# Fitting a nanobody to a helical surface of TsaE

A protein surface that mixes hydrocarbon with charge poses a chemical problem: a binder must cover the nonpolar groups without stranding the charged ones away from water or a polar partner. The target here was TsaE, a tRNA threonylcarbamoyladenosine biosynthesis protein from unclassified Candidatus Saccharibacteria. Its largely helical site placed leucines, alanines and prolines among several acidic residues and a lysine.

Target sequence: MWQTSSTGYADTERLGESLGQLLKGGEVLELCADLGGGKTTFTRGLARGLESQDTVSSPTFTLKKIYKGRAGLEIHHFDFYRLNEPGIVADQLAESLKDLKVVTVVEWSDSIRDVLPEERLCIEFHPTSDVAEKRTMHIHYPESKAALIKELETNLTEVEP

Starting nanobody (VHH) sequence: QVQLVETGGGLVQAGGSLRLSCATSGFTGPILFTGWYRQAPGKERELVASILGKSLITYADSVKGRFTISRDNAKNTISLEMNSLKPDDTAVYYCNIIRRPPDYESNWGQGTQVTVSS

The two are predicted to dock like this:
């Protein structure tokens, strides 16, 4: 597990951007937040790190959102808060998960967590009691992603004076 | 080889009950999606009941409160309990699974006929 603090939306977006710059496709990210939390802000950063020109918005009432990035990479952003047409969503999720050009981002995944790939990043957003936008962010990662997280930590330390 | 075999169909009087079973074999590991679909003559196949992941259950409005889907992982069986059956429930019923990574493969049974007489 790795953790860092965000003092506001700009920090949360920067974390997303720094991670997005390192992604190569095929990654799976599970986003967890207690309340209102930085998920959309983080995803906006992630898309910017992939060099996407697309507008990031919540996918809650759509099947999924796709953000096109560099080198044919795409972010496929799913939200399992309210499902219409679960058979179609399941097919779409399966296609996204097997596509090596796709970064799959899932929100509200409690009900399907046990069937997500074990090789995934689990990003938790924990609010602090004293500042509304402040978050402690935890990234749980498999050993195979340790080098990715090490590079992320290095990049964040080197660019913050 | 993945196989899905439906059983439990048949002829039943309106208001009656049936229990469909789908025996799964030829793979190991968790299932991403389990669905029961039906197709009446001249109509498109429709999703009747489903389980996404471990426990996210959804029913079509037309069967809500009458049908119950369940999965027994120890017995590799997916079931559809159908109560208060109506003539409009007459169809061929199919089970479907979508397997978890890395396989991501959709598999279908051959179907079992359910006929509800008035």
């Amino acid at each position: 597990m790795w953790q860092t603090s965000s003092t506001g939306y700009a920090d949360t977006e920067r974390l997303g951007e720094s991670l997005g710059q390192l992604l190569k496709g095929g990654e799976v990210l599970e986003l967890c937040a207690d309340l209102g939390g930085g998920k959309t802000t983080f995803t906006r950063g992630l898309a910017r790190g992939l060099e996407s020109q697309d507008t990031v918005s919540s996918p809650t009432f759509t099947l999924k959102k796709i953000y096109k990035g560099r080198a044919g990479l795409e972010i496929h952003h799913f939200d399992f808060y309210r499902l219409n047409e679960p058979g179609i969503v399941a097919d779409q999720l399966a296609e996204s998960l097997k596509d090596l050009k796709v970064v799959t981002v899932v929100e509200w995944s409690d009900s399907i967590r046990d069937v997500l790939p074990e090789e995934r990043l689990c990003i938790e957003f924990h609010p602090t009691s004293d500042v509304a936008e402040k978050r402690t962010m935890h990234i749980h990662y498999p050993e195979s992603k340790a080098a990715l997280i090490k590079e992320l930590e290095t990049n964040l330390t080197e660019v913050e004076p | 080889q993945v196989q899905l075999v439906e059983t439990g169909g048949g002829l039943v009087q309106a208001g009656g009950s049936l229990r469909l079973s789908c025996a799964t074999s030829g793979f190991t590991g968790p299932i991403l999606f389990t669905g029961w679909y039906r197709q009446a003559p001249g109509k498109e196949r429709e999703l009747v009941a489903s389980i996404l992941g471990k426990s996210l259950i959804t029913y079509a409005d037309s069967v809500k409160g009458r049908f119950t889907i369940s999965r027994d992982n120890a017995k590799n069986t997916i079931s559809l309990e159908m109560n208060s059956l109506k003539p409009d429930d007459t169809a061929v019923y199919y089970c479907n699974i979508i397997r978890r990574p890395p396989d991501y493969e959709s598999n279908w049974g051959q179907g079992t006929q359910v006929t509800v007489s008035s």

All structures and binding effects described here were predicted by a model, and none was measured by experiment. Each variant made one change to the baseline, the best binder up to that point. Numbering runs sequentially along each chain and follows no antibody scheme.

## Ile98 to Tyr

Ile98, in the binder's CDR3 loop, rested against target Ala90 and Asp91. With tyrosine in its place, predicted binding was much weaker, and the change was dropped. The model could not place this variant reliably, so its contacts were unknown. The larger ring may have found no room against the helix.

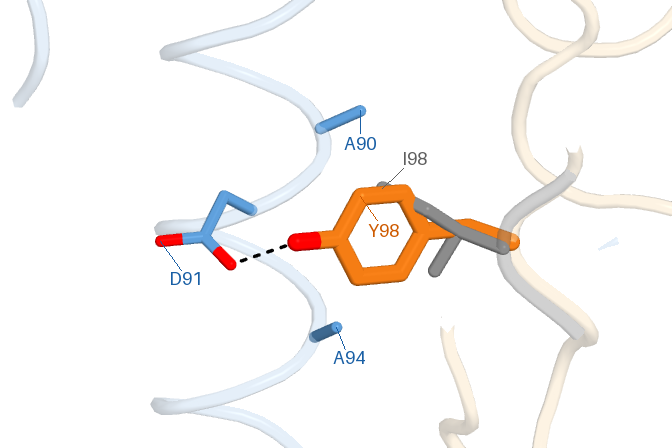
Binder Ile98 to Tyr, with the old side chain in gray, the new one in orange, and target Ala90, Asp91 and Ala94 in blue. Only one of the repeated predictions is pictured each time, with dashes for its possible hydrogen bonds; the text counts only contacts that most of the models share.

## Ser50 to Leu

Binder Ser50, in CDR2, only grazed target Pro86. Changing it to leucine was predicted to weaken binding greatly, so serine stayed. No dependable bound arrangement emerged, and one possible explanation is that the space beside the proline was too tight for a branched side chain.

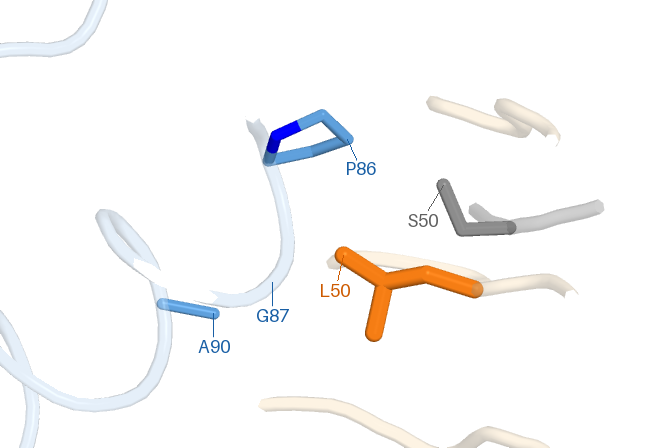
Binder Ser50 to Leu, beside target Pro86, Gly87 and Ala90.

## Ser55 to Asp

Aspartate replaced Ser55 of CDR2, which had made marginal contact with target Ser111. Predicted binding improved, and this variant became the baseline. Asp55 formed a hydrogen bond to Ser111, probably because its carboxylate reached farther than the serine hydroxyl and was a stronger acceptor.

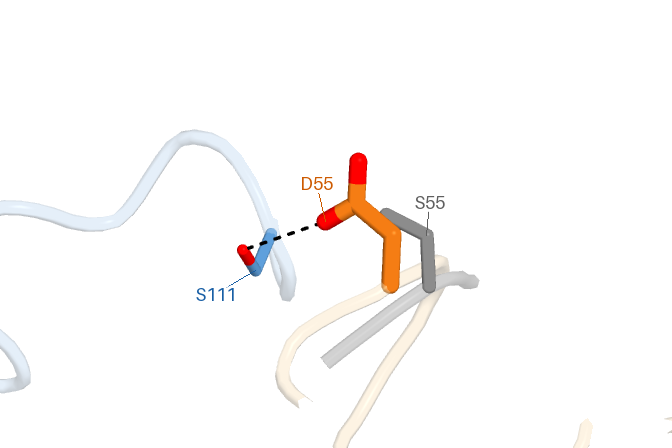
Binder Ser55 to Asp, with target Ser111.

## Phe33 to Leu

The CDR1 residue Phe33 lay across target Pro86, Gly87 and Ala90. The leucine variant was far less likely to bind, by the model, and was set aside. Leu33 still met Pro86 and Ala90 but lost Gly87, and new contacts elsewhere, including binder Leu52 with target Leu83, did not compensate. Glycine leaves a helix backbone exposed, and a broad, flat ring probably covered that shallow patch better.

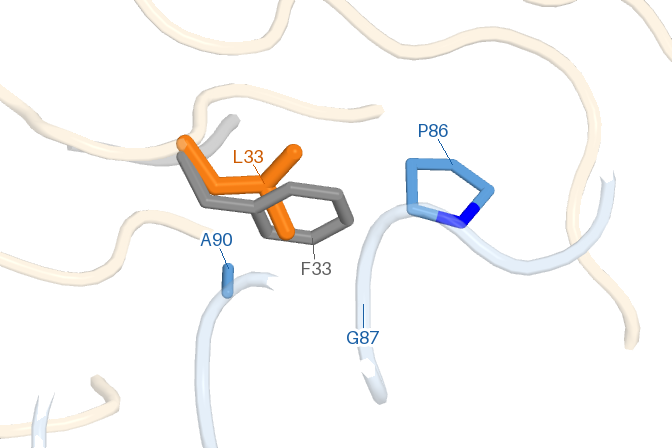
Binder Phe33 to Leu, with target Pro86, Gly87 and Ala90.

## Thr58 to Ser

Thr58 of CDR2 leaned on target Pro86. Removing its methyl group to give serine left predicted binding essentially unchanged, and the baseline kept threonine. Ser58 only brushed Pro86, while binder Leu52 traded target Ile112 for Leu83 and binder Leu56 met target Ser111. These adjustments may have offset the small loss.

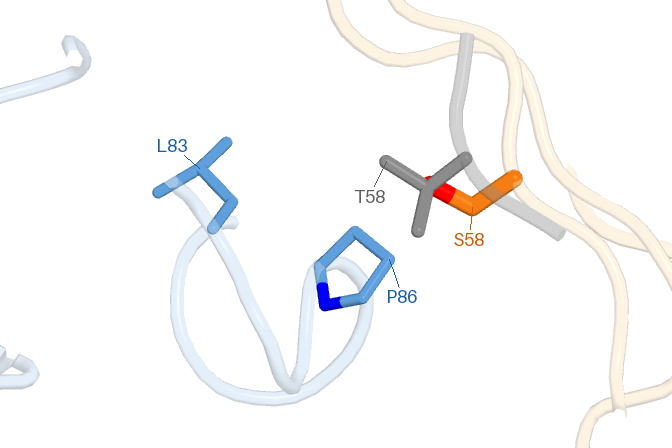
Binder Thr58 to Ser, near target Leu83 and Pro86.

## Ile31 to Val

Ile31 of CDR1, which scarcely reached target Val115, was shortened to valine. The change was predicted to strengthen binding and was carried forward. Val31 remained just as peripheral, but binder Lys54 gained a salt bridge to target Asp110 and packing against Ser111, and binder Pro101 met target Val115. The benefit thus seemed indirect, perhaps arising from how the loops settled.

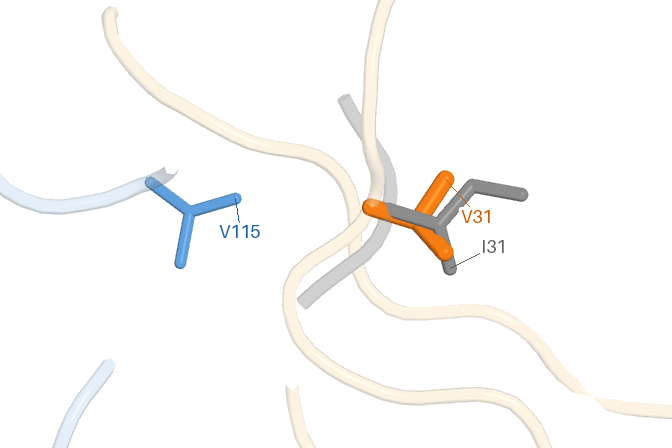
Binder Ile31 to Val, with target Val115.

## Ser106 to Glu

Ser106 of CDR3 made glancing contact with target Asp91. Glutamate at this position reduced predicted binding and was not kept. Its carboxylate lay close to that of Asp91, making charge repulsion the likely cause. Binder Leu32 also lost contact with target Ile112.

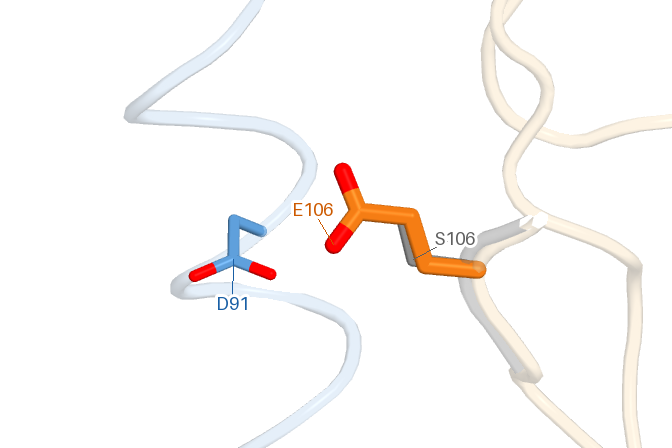
Binder Ser106 to Glu, near target Asp91.

## Arg99 to Pro

Proline replaced Arg99, a CDR3 residue with no persistent target contact. Predicted binding was stronger, and the variant became the new baseline. Pro99 had no lasting contact either, but its neighbor Arg100 gained hydrogen bonds to the backbone of target Val115 and Leu116, and binder Pro30 met target Asp114. Some contacts disappeared, including the salt bridge from binder Lys54 to target Asp110. Because proline restricts backbone rotation, it may have held the loop in a shape that presented Arg100 well.

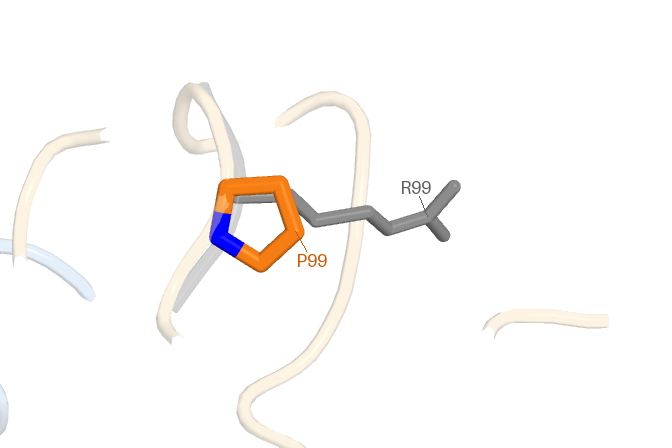
Binder Arg99 to Pro, with no target residue near enough to be drawn.

## Phe33 to Ser

This variant put a small, polar serine in place of binder Phe33, whose ring covered target Pro86, Gly87 and Ala90. The change was predicted to diminish binding sharply, and phenylalanine stayed. Ser33 hardly reached Ala90, and neighboring Leu32 lost target Ala90, Leu93 and Ile112 while gaining Ala94. Together with the leucine variant, this suggested that the patch needed a broad nonpolar face.

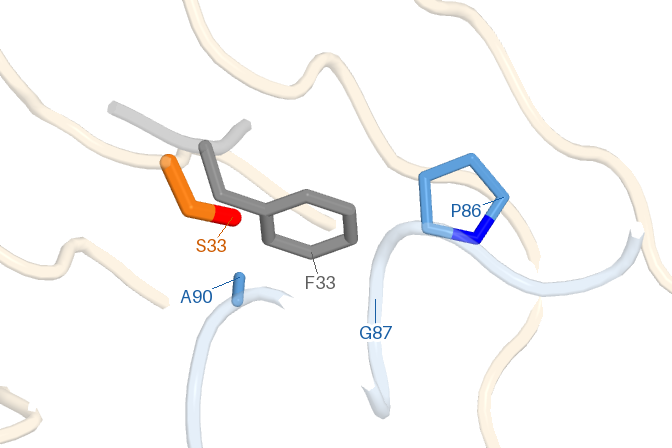
Binder Phe33 to Ser, alongside target Pro86, Gly87 and Ala90.

## Asp55 to Ile

Binder Asp55, hydrogen-bonded to target Ser111, was changed to isoleucine. Predicted binding was greatly reduced, so the baseline stood. Ile55 touched Ser111, but its hydrocarbon side chain could not form the hydrogen bond. Binder Pro30 also lost target Asp114, and binder Leu32 lost target Ala90 and Ile112. Both changes at this position pointed to the value of an acceptor that could reach Ser111.

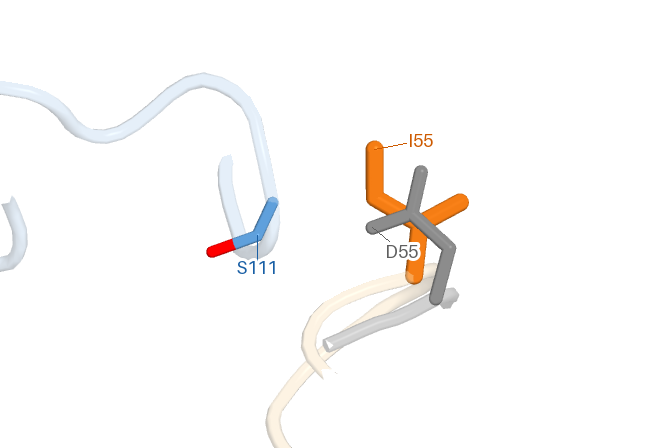
Binder Asp55 to Ile, beside target Ser111.

## Leu32 to Ile

Leu32 of CDR1 nestled among target Ala90, Leu93, Ile112 and Val115. With its isomer isoleucine, predicted binding was about the same, and leucine was retained. Ile32 exchanged Ile112 for Ala94 and kept the other partners, while contacts elsewhere were both gained and lost. This nonpolar patch apparently accepted either branching pattern.

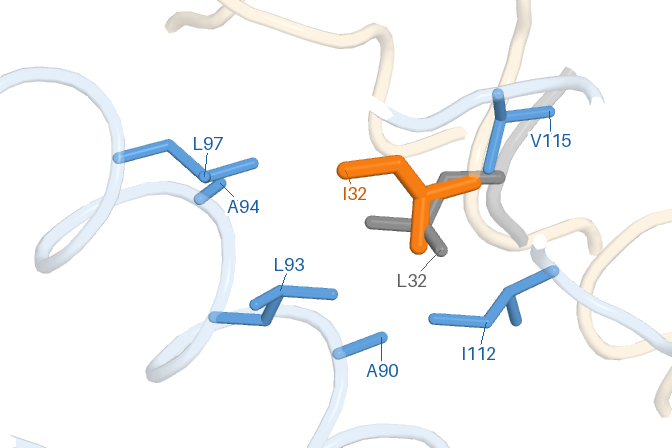
Binder Leu32 to Ile, among target Ala90, Leu93, Ala94, Leu97, Ile112 and Val115.

## Leu56 to Asp

Leu56 of CDR2 skimmed target Phe80, Leu83 and Ser111. Changing it to aspartate left predicted binding roughly unchanged, and the variant was not adopted. Asp56 kept only a faint contact with Ser111, and binder Asp55 lost its hydrogen bond to that residue. An edge position could plausibly leave the new charge in water, but the contacts did not explain why losing the bond cost so little here.

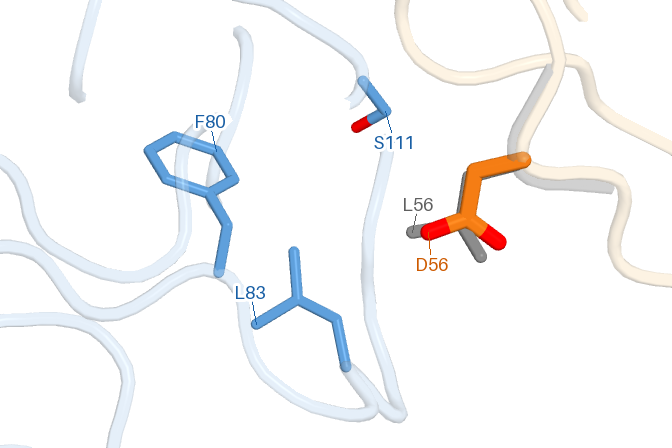
Binder Leu56 to Asp, with target Phe80, Leu83 and Ser111.

## Pro30 to Lys

Pro30 of CDR1 sat against target Asp114 and Val115. The lysine variant was less likely to bind, by the model, and was discarded. Lys30 formed a salt bridge with Asp114 but lost Val115, and binder Arg100 lost its hydrogen bond to the Val115 backbone. The ion pair and new packing by binder Tyr104 apparently could not repay the disturbance.

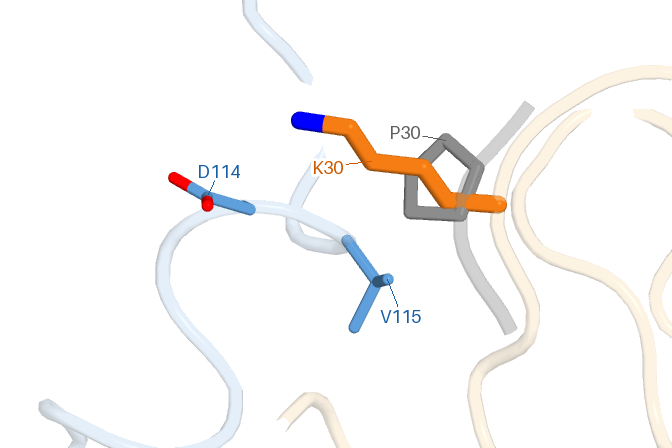
Binder Pro30 to Lys, beside target Asp114 and Val115.

## Leu52 to Ile

Isoleucine replaced Leu52 of CDR2, which had contacted target Phe80 and Ile112. Predicted binding held about level, and leucine remained. Ile52 kept Phe80 and met Leu83 and Pro86 instead of Ile112, while binder Leu56 also settled against target Leu83. One set of nonpolar contacts seemed to substitute for another.

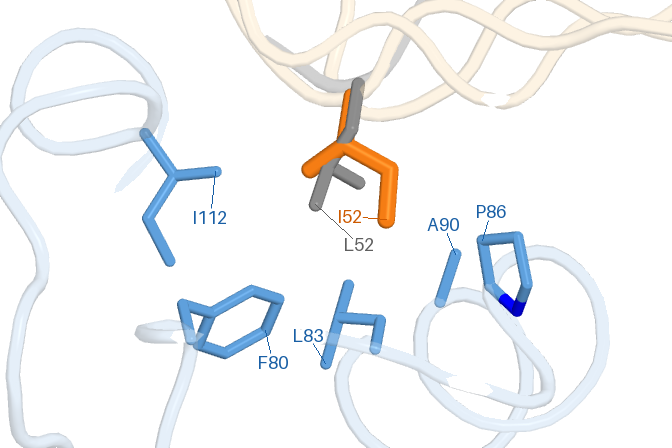
Binder Leu52 to Ile, among target Phe80, Leu83, Pro86, Ala90 and Ile112.

## Pro30 to His

Binder Pro30, still against target Asp114 and Val115, was changed to histidine. This was predicted to weaken binding, and proline was kept. His30 retained only Asp114. As with lysine, binder Tyr104 gained packing, but binder Leu32 lost target Ala90, binder Pro101 lost target Ala94, and binder Arg100 lost its bond to target Val115. The shared pattern suggested that the cost came from removing proline's compact, rigid ring.

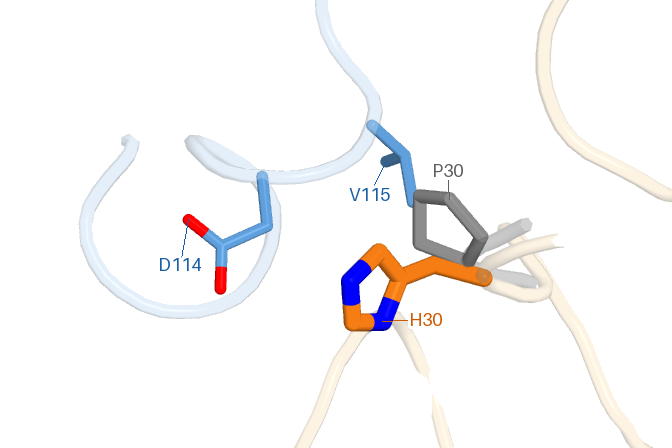
Binder Pro30 to His, with target Asp114 and Val115.

## Ser55 to Asp, Ile31 to Val and Arg99 to Pro together

The best design carried these three changes. Its predicted binding was much stronger than that of the starting nanobody, and its interface was modelled with confidence.

Final sequence: QVQLVETGGGLVQAGGSLRLSCATSGFTGPVLFTGWYRQAPGKERELVASILGKDLITYADSVKGRFTISRDNAKNTISLEMNSLKPDDTAVYYCNIIPRPPDYESNWGQGTQVTVSS

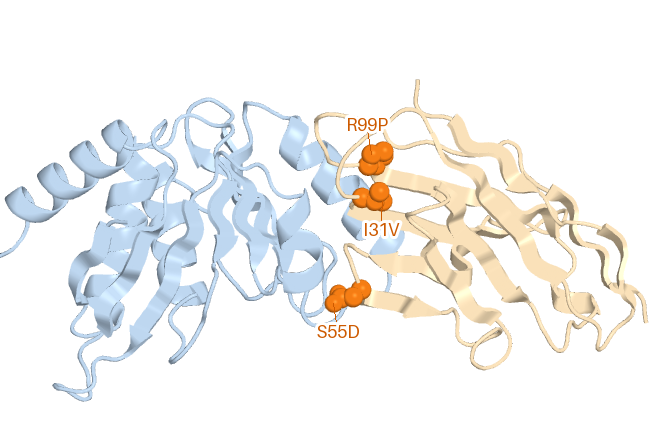
The whole final complex, with the target in pale blue, the binder in pale orange, and side chains that differ from the start as orange spheres.

The predictions favored a nonpolar center on the binder: an aromatic ring at position 33 over target Pro86, Gly87 and Ala90, flanked by leucine or isoleucine at positions 32 and 52. Binder Ile98 lay against target Ala90 and Asp91, and binder Leu47 and Thr58 helped cover target Pro86.

Around that center, they favored polar groups with specific partners. Binder Asp55 and the backbone of Lys54 hydrogen-bonded to target Ser111, binder Arg100 to the backbone of target Val115 and Leu116, and binder Glu105 paired with target Lys98. Proline at binder positions 30 and 99 and valine at 31 were preferred, possibly for the loop shapes they supported.

The predictions disfavored added bulk such as leucine at binder position 50 or tyrosine at 98, a smaller side chain at 33, isoleucine at 55, lysine or histidine at 30, and a negative charge at 106 beside target Asp91.